User: The target is an ArsR family transcriptional regulator from Bacillota, possibly a single domain of it, and the binder is a nanobody.

Target sequence: MSLTRVFRALADETRRQILQLLQEGDLTAGEIAAHFELSWPTISHHLNVLKQAHLVQDYRKGQHIYYSLNTTVFQEVMSWVMALMAERERKKAGEAGRRGKEKQGGEGGCRRKIRARTMLSPGEA

Starting nanobody: QLQLVESGGGLVQAGGSMRLSCAASRNADFSVMGWHRQAPGKQRELVAKISDRGTYYADSVKGRFTISRDNTKNTVYLQMNSLKVEDTAVYYCAAVLYSNPEIYWGQGTQVTVSS

Co-folded model of the target and the binder:
């Protein structure tokens, strides 16, 4: 999957409208063209861009060729976004856990050997 | 193999009428049929289309042009009324099958509207 190609394909409003139409059911190229006021070569170009980005796929059912959403690509984009946000949450949780651990360990009684990290945080803080 | 055969076209005075016809060379299951036109120096543009969803017309021809097709859905017609000089173009019949994403084109017919 090429994220650049996917985002470039999603940037065009007509291509997003084609995807919304296909969300409701699979359609042939002519049925898609029937929904839009654009020239058919323009629609054919948009379908090609969507197919090259792997956002749609075609398949044969009987004597018809249908276009359908490739939901796997959409899930891959969502996973990339969620992985980015999960990394941020791990960093926040790790800092909170480390701060809590330091507080537990650092605040007990008097210690012979105190690192001036230093200073603390509560040390360290 | 599958061919779209256009007829009609020619020269007409502004304000006049003309009817274009387009027939498939064999029976086919078209998902959409219609007409595009290309004026000199311009890109090919959609004029009218007909499908099971209904009809569509470009704003520049609404109320003047009527698209229709026969009972077999293998012949499509474009009735052009109140023709203007700016309607001068090569008119192309076009169709798309349910079985093939390719656009089938006729050879084009010249429509010339003289003032």
């Amino acid at each position: 999957m090429s994220l650049t190609r996917v985002f470039r394909a999603l940037a065009d409003e007509t291509r997003r409208q084609i995807l919304q139409l296909l969300q409701e059911g699979d359609l042939t190229a002519g049925e898609i063209a029937a929904h839009f006021e654009l020239s058919w070569p323009t629609i054919s170009h948009h379908l090609n861009v969507l197919k090259q980005a792997h956002l749609v796929q075609d398949y044969r059912k009987g004597q018809h060729i249908y276009y359908s959403l490739n939901t796997t690509v959409f899930q891959e984009v969502m996973s990339w976004v969620m992985a980015l946000m999960a990394e941020r949450e791990r960093k926040k949780a790790g800092e909170a856990g480390r701060r809590g651990k330091e507080k537990q360990g650092g605040e007990g009684g008097c210690r012979r050997k105190i690192r001036a990290r230093t200073m603390l945080s509560p040390g360290e803080a | 193999q599958l061919q779209l055969v256009e007829s009609g076209g020619g020269l007409v005075q502004a304000g006049g009428s003309m009817r274009l016809s387009c027939a498939a060379s064999r029976n086919a299951d078209f998902s959409v049929m219609g007409w595009h036109r290309q004026a000199p120096g311009k890109q090919r543009e959609l004029v009218a289309k007909i499908s099971d969803r209904g009809t569509y017309y470009a704003d520049s021809v609404k109320g003047r042009f009527t698209i229709s097709r026969d009972n077999t859905k293998n012949t499509v017609y474009l009735q052009m009324n109140s023709l203007k000089v700016e309607d001068t173009a090569v008119y192309y019949c076009a169709a798309v099958l349910y079985s093939n994403p390719e656009i089938y084109w006729g050879q084009g017919t010249q429509v010339t509207v003289s003032s």

What is the site like?

Expert: It spans the target's helical residues Ala29, Gly30, Ala33, Ala34 and His35, a loop carrying Glu37, and Trp40 and Pro41 in the next helix. Thr28 and the strand residues His64, Ile65 and Tyr67 also contribute. Numbering is sequential along each chain and follows no antibody scheme. Every structure, gain, loss and neutral result here is computed rather than measured.

User: What happens with Val32 to Leu and Ile103 to Leu in the binder?

Expert: Predicted affinity decreases sharply, so the starting design stays. Val32 in CDR1 rests against target Gly30 and Trp40, while Ile103 in CDR3 meets Trp40 and Pro41. The variant has no reliable placement, and neither replacement can be blamed alone.

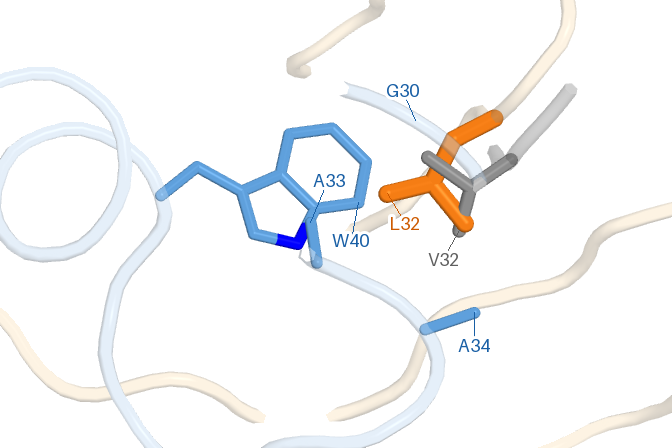
Val32 to Leu near target Gly30, Ala33, Ala34 and Trp40, with the old side chain gray, the new one orange and target residues blue. In every panel, a dashed line is a polar contact in that particular model; some don't hold up in repeat predictions, and the text doesn't count them.

User: And Tyr56 to Asn with Tyr98 to Ser?

Expert: This variant is far inferior by the score. Tyr56 in CDR2 lies against target Glu37, and Tyr98 in CDR3 against Thr28, Glu31 and His64. Removing both rings may cost too much contact, though the resulting complex is too uncertain to tell.

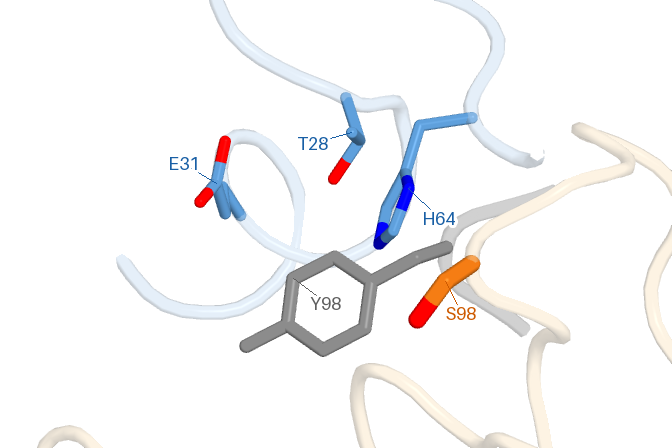
Tyr98 to Ser beside target Thr28, Glu31 and His64.

User: What about Ala95 to Val with Tyr98 to Asn?

Expert: A large predicted gain makes this the best design so far. Asn98 loses the contact with target Glu31 but adds a hydrogen bond to Thr28, keeping the His64 contact and the backbone hydrogen bond with Ile65. Position 95 only grazes target Trp40 either way. Elsewhere, binder Asp29 gains a hydrogen bond to His64 and binder Pro101 meets Ile65, while binder Lys49 leaves Trp40. A compact amide may suit this polar edge, but Val95 could share the credit.

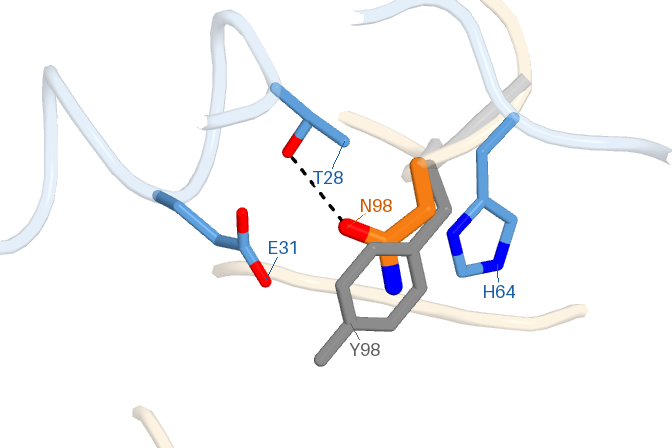
Tyr98 to Asn beside target Thr28, Glu31 and His64.

User: From there, Asn98 to Ser and Ser99 to Tyr?

Expert: The predicted loss is large, with no dependable binding geometry. Serine may be too short to reproduce Asn98's bond to target Thr28. Tyrosine also adds bulk where Ser99 only brushes target Gln63, His64 and Ile65.

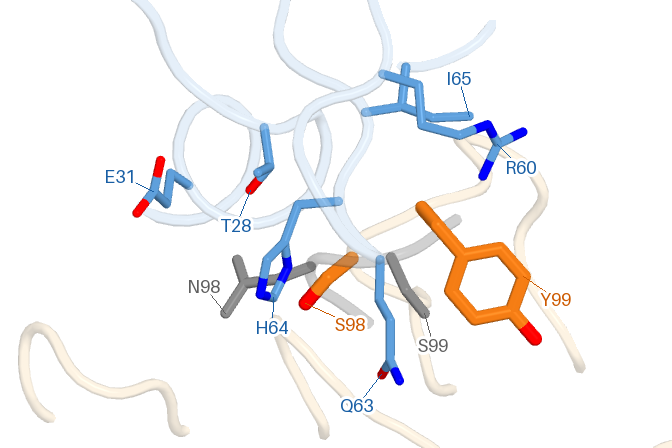
Asn98 to Ser and Ser99 to Tyr near target Thr28, Gln63, His64 and Ile65.

User: Leu97 to Gln with Asn98 to Tyr?

Expert: Predicted affinity decreases greatly, and the placement becomes uncertain. The amide that bonds to target Thr28 is gone, but the starting design accommodates Tyr98. Leu97 has no consistent target contact, so it might matter by shaping CDR3.

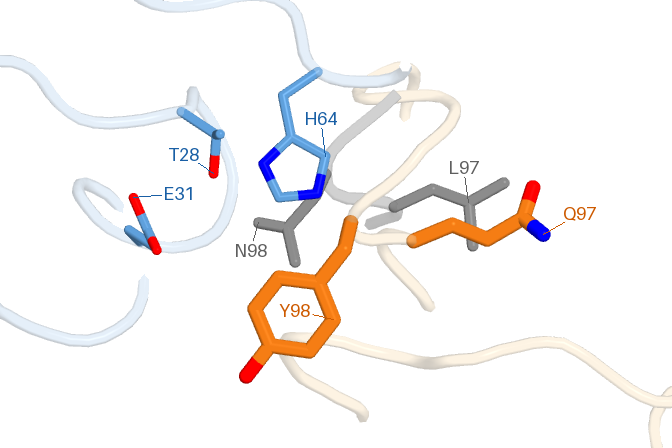
Leu97 to Gln and Asn98 to Tyr, overlaid on the earlier pose near target Thr28, Glu31 and His64.

User: What does Arg53 to Val do?

Expert: Predicted affinity is essentially unchanged, and Arg53 stays. This CDR2 arginine touches target Ala34 and His35 and hydrogen-bonds to the latter. Valine merely skims Ala34, and binder Pro101 loses its contact with target Ile65. The bond to His35 therefore seems dispensable.

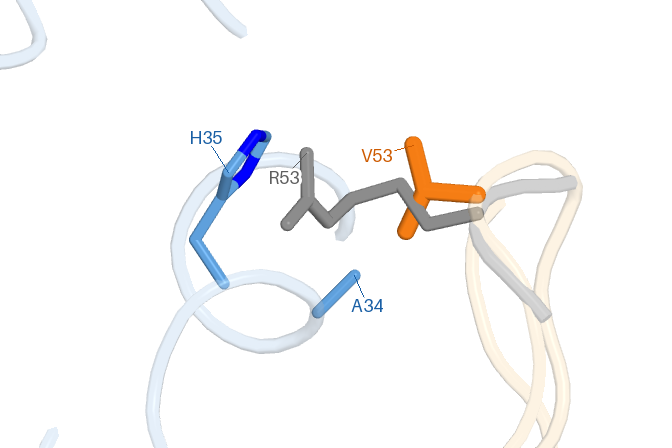
Arg53 to Val beside target Ala34 and His35.

User: Ala94 to Tyr?

Expert: It brings a heavy predicted loss. Ala94, at the base of CDR3, sits directly against target Trp40. The variant cannot be placed reliably, plausibly because tyrosine takes space that the tryptophan needs.

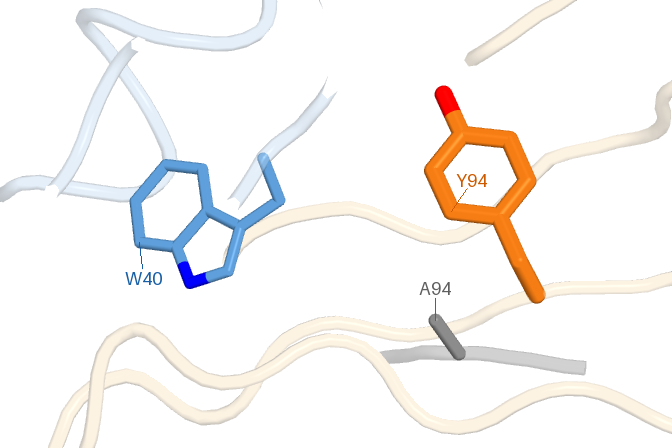
Ala94 to Tyr beside target Trp40.

User: Val32 to Ala?

Expert: By the score it is far inferior, and no convincing complex forms. Alanine probably cannot cover target Gly30 and Trp40 as valine does, leaving a gap in a nonpolar patch.

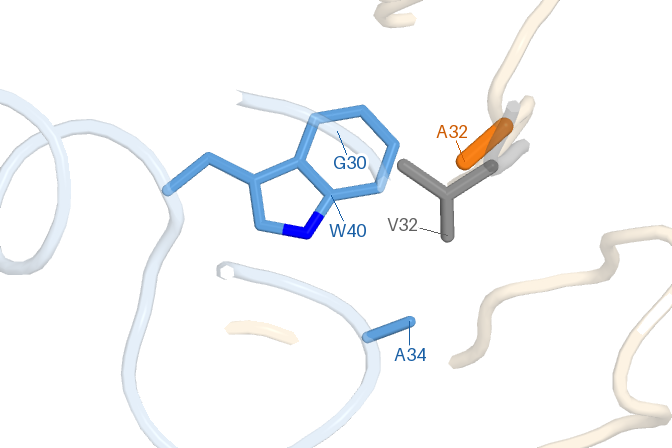
Val32 to Ala near target Gly30, Ala34 and Trp40.

User: How does Tyr56 to Met fare?

Expert: It is about level by the score, so Tyr56 stays. Methionine keeps the contact with target Glu37, suggesting that a ring is optional. Binder Lys49 regains target Trp40, while binder Asp59 comes close to the similarly negative Glu37, and these effects may offset each other.

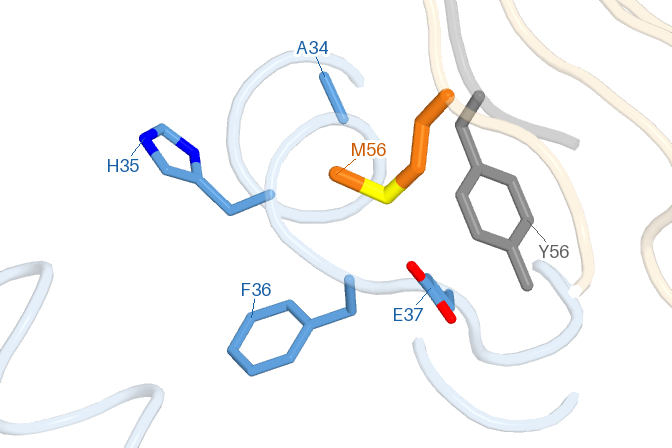
Tyr56 to Met near target Ala34, His35, Phe36 and Glu37.

User: Tyr56 to Phe together with Ser99 to Asp?

Expert: Predicted affinity decreases. Phe56 still lies against target Glu37, and Asp99, like serine, only brushes Gln63, His64 and Ile65, now also grazing target Arg60. These similar contacts do not explain the loss.

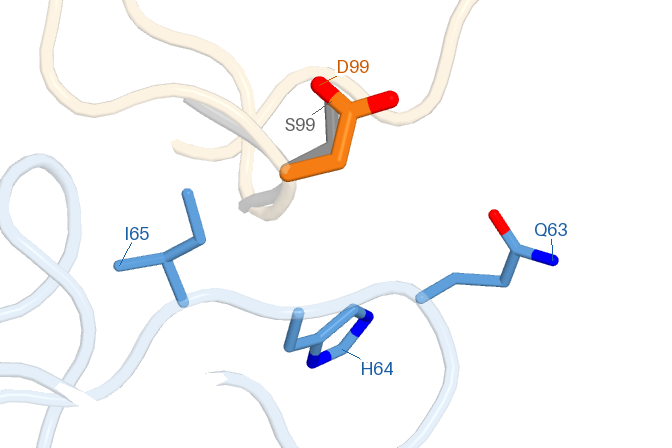
Ser99 to Asp near target Gln63, His64 and Ile65.

User: Gly34 to Gln and Pro101 to Gln?

Expert: A large predicted loss follows, without a trustworthy pose. Binder Gly34 sits just within reach of target Trp40, and Pro101 rests on target Ile65. Crowding the tryptophan or loosening CDR3 by removing its rigid proline could each be responsible.

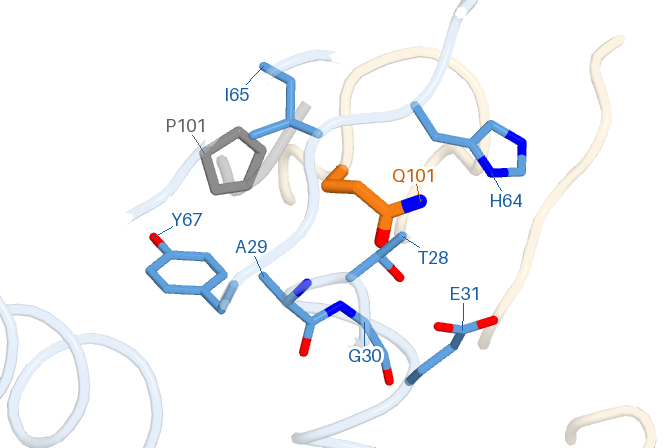
Pro101 to Gln, overlaid on the earlier pose near target His64, Ile65 and Tyr67.

User: Asp29 to Ser with Ser31 to Arg?

Expert: This pair is much inferior by the score and leaves the binding geometry unresolved. It removes the CDR1 carboxylate that bonds to target His64 and puts a long side chain where serine meets target Gly30. Either might be harmful.

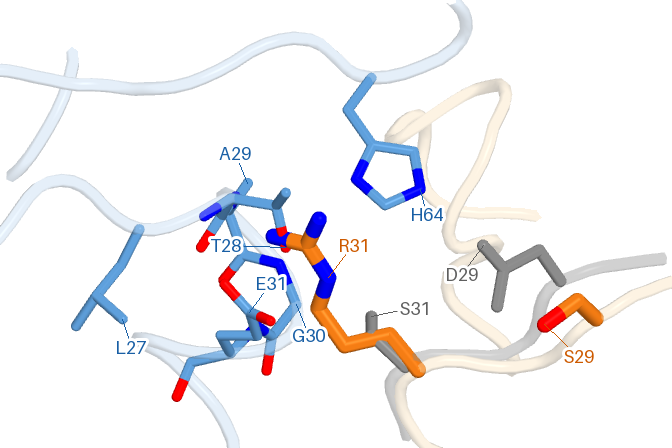
Asp29 to Ser and Ser31 to Arg, overlaid on the earlier pose near target Gly30, Glu31 and His64.

User: Tyr56 to Arg?

Expert: Predicted affinity decreases steeply. Although arginine could in principle pair with target Glu37, no reliable complex emerges. Since methionine is tolerated, this contact may depend on uncharged packing.

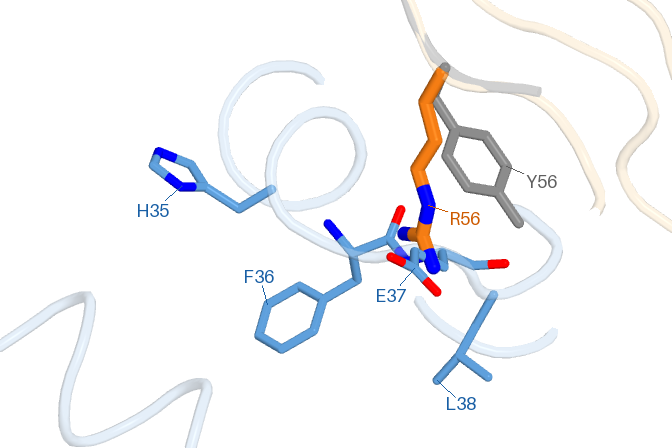
Tyr56 to Arg, overlaid on the earlier pose near target His35, Phe36, Glu37 and Leu38.

User: Val32 to Leu with Arg53 to Leu?

Expert: Predicted affinity increases, and this becomes the best design so far. Leu32 keeps target Gly30 and Trp40 and also reaches Ala33 and Ala34. Leu53 lies against Ala34 and His35 without arginine's hydrogen bond. Fuller nonpolar coverage of the helix may explain the gain, though neither replacement is isolated. The earlier loss involving Leu32 may thus reflect Leu103 or other differences between those designs.

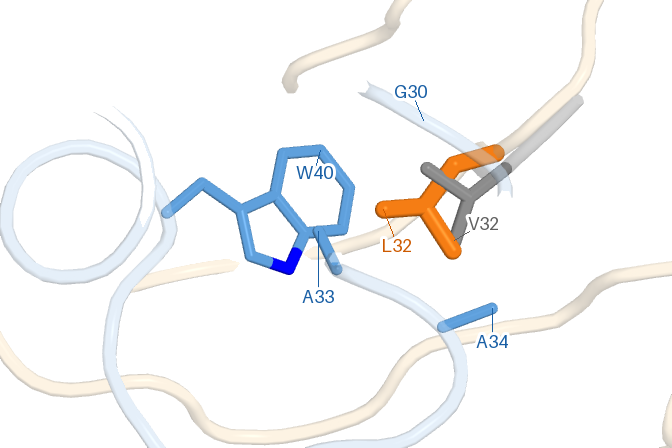
Val32 to Leu near target Gly30, Ala33, Ala34 and Trp40.

User: Then Leu53 to Gly?

Expert: The predicted loss is large. Leucine's contacts with target Ala34 and His35 vanish, and glycine makes no lasting ones. Because valine is tolerated earlier with little contact, extra flexibility in CDR2 may also contribute.

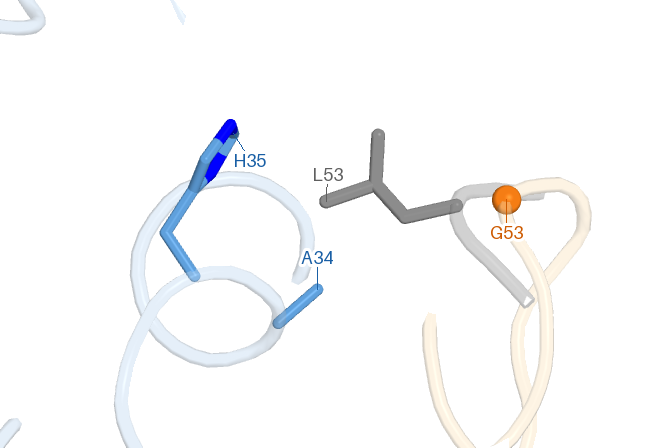
Leu53 to Gly beside target Ala34 and His35.

User: Leu32 to Trp and Ser51 to Gly?

Expert: That variant is far inferior by the score, with no credible placement. Tryptophan may overfill leucine's space between the target helix and Trp40. Ser51 only grazes target Ala34, but glycine there could loosen CDR2.

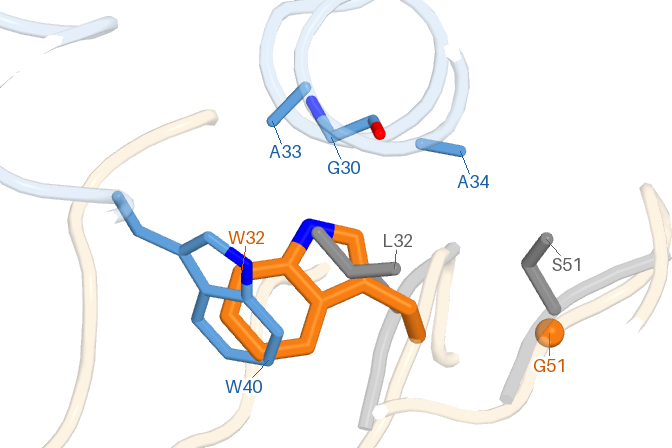
Leu32 to Trp and Ser51 to Gly, overlaid on the earlier pose near target Gly30, Ala33, Ala34 and Trp40.

User: Ser31 to Asn with Ala94 to Ile?

Expert: Predicted affinity decreases sharply, and the pose is uncertain. Both replacements enlarge small residues that touch the target, Ser31 at Gly30 and Ala94 at Trp40. Crowding at either would fit the earlier variants at these positions.

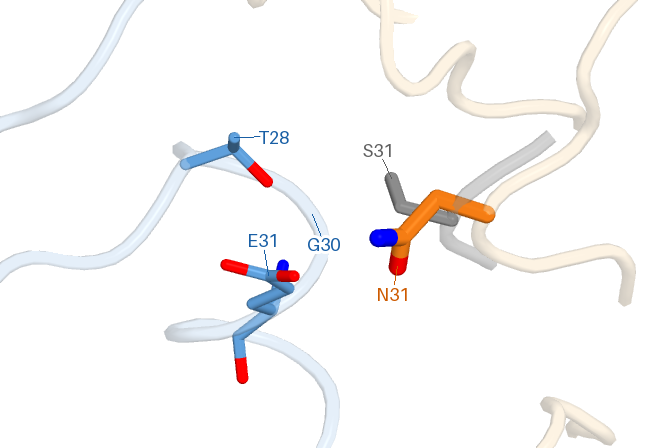
Ser31 to Asn, overlaid on the earlier pose near target Thr28, Gly30 and Glu31.

User: Val96 to Phe?

Expert: It is superior by the score and is carried forward. This CDR3 position keeps target Gly30 and Trp40 and now also reaches Ala29 and Ala33. The helix's small residues probably leave room for a broad ring to lie against it.

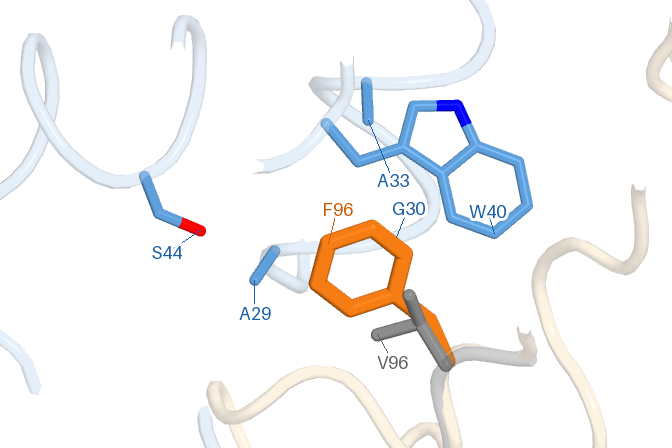
Val96 to Phe near target Ala29, Gly30, Ala33, Trp40 and Ser44.

User: Which design is best overall?

Expert: The one combining Val32 to Leu, Arg53 to Leu, Ala95 to Val, Val96 to Phe and Tyr98 to Asn. It shows a large predicted gain over the start and has a confidently modelled interface.

Final sequence: QLQLVESGGGLVQAGGSMRLSCAASRNADFSLMGWHRQAPGKQRELVAKISDLGTYYADSVKGRFTISRDNTKNTVYLQMNSLKVEDTAVYYCAVFLNSNPEIYWGQGTQVTVSS

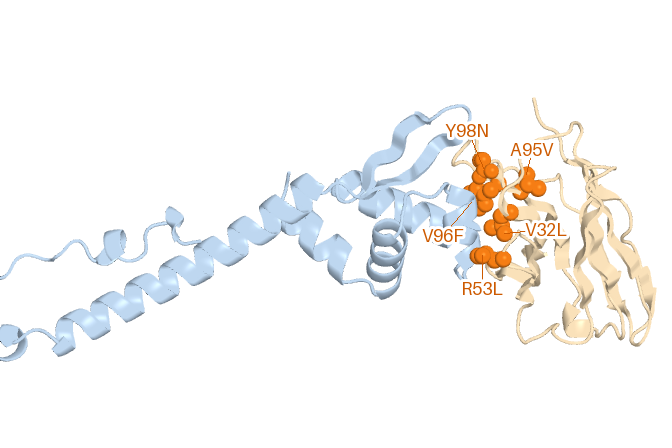
The whole final complex, with the target pale blue, the binder pale orange and side chains that differ from the start as orange spheres.

User: What does this target want from a binder?

Expert: The predictions favor a fitted nonpolar surface around target Trp40 and the neighboring helix. Binder Leu32 and Phe96 cover both, while small Ala94, Ile103 and the framework residues His36 and Leu46 surround the tryptophan. Leu53 extends the cover to target His35, and a sizeable uncharged residue at binder position 56, tyrosine or methionine, suits Glu37.

Around that core, the favored design hydrogen-bonds to the target backbone through His36, Lys49 and Asn98, to target Thr28 through Asn98, and to target His64 through Asp29.

The predictions disfavor alanine at binder position 32, glycine at 53, arginine at 56 and bulk at 94. Paired replacements also suggest, less certainly, keeping positions 31 and 34 small and avoiding tryptophan at 32 and serine at 98.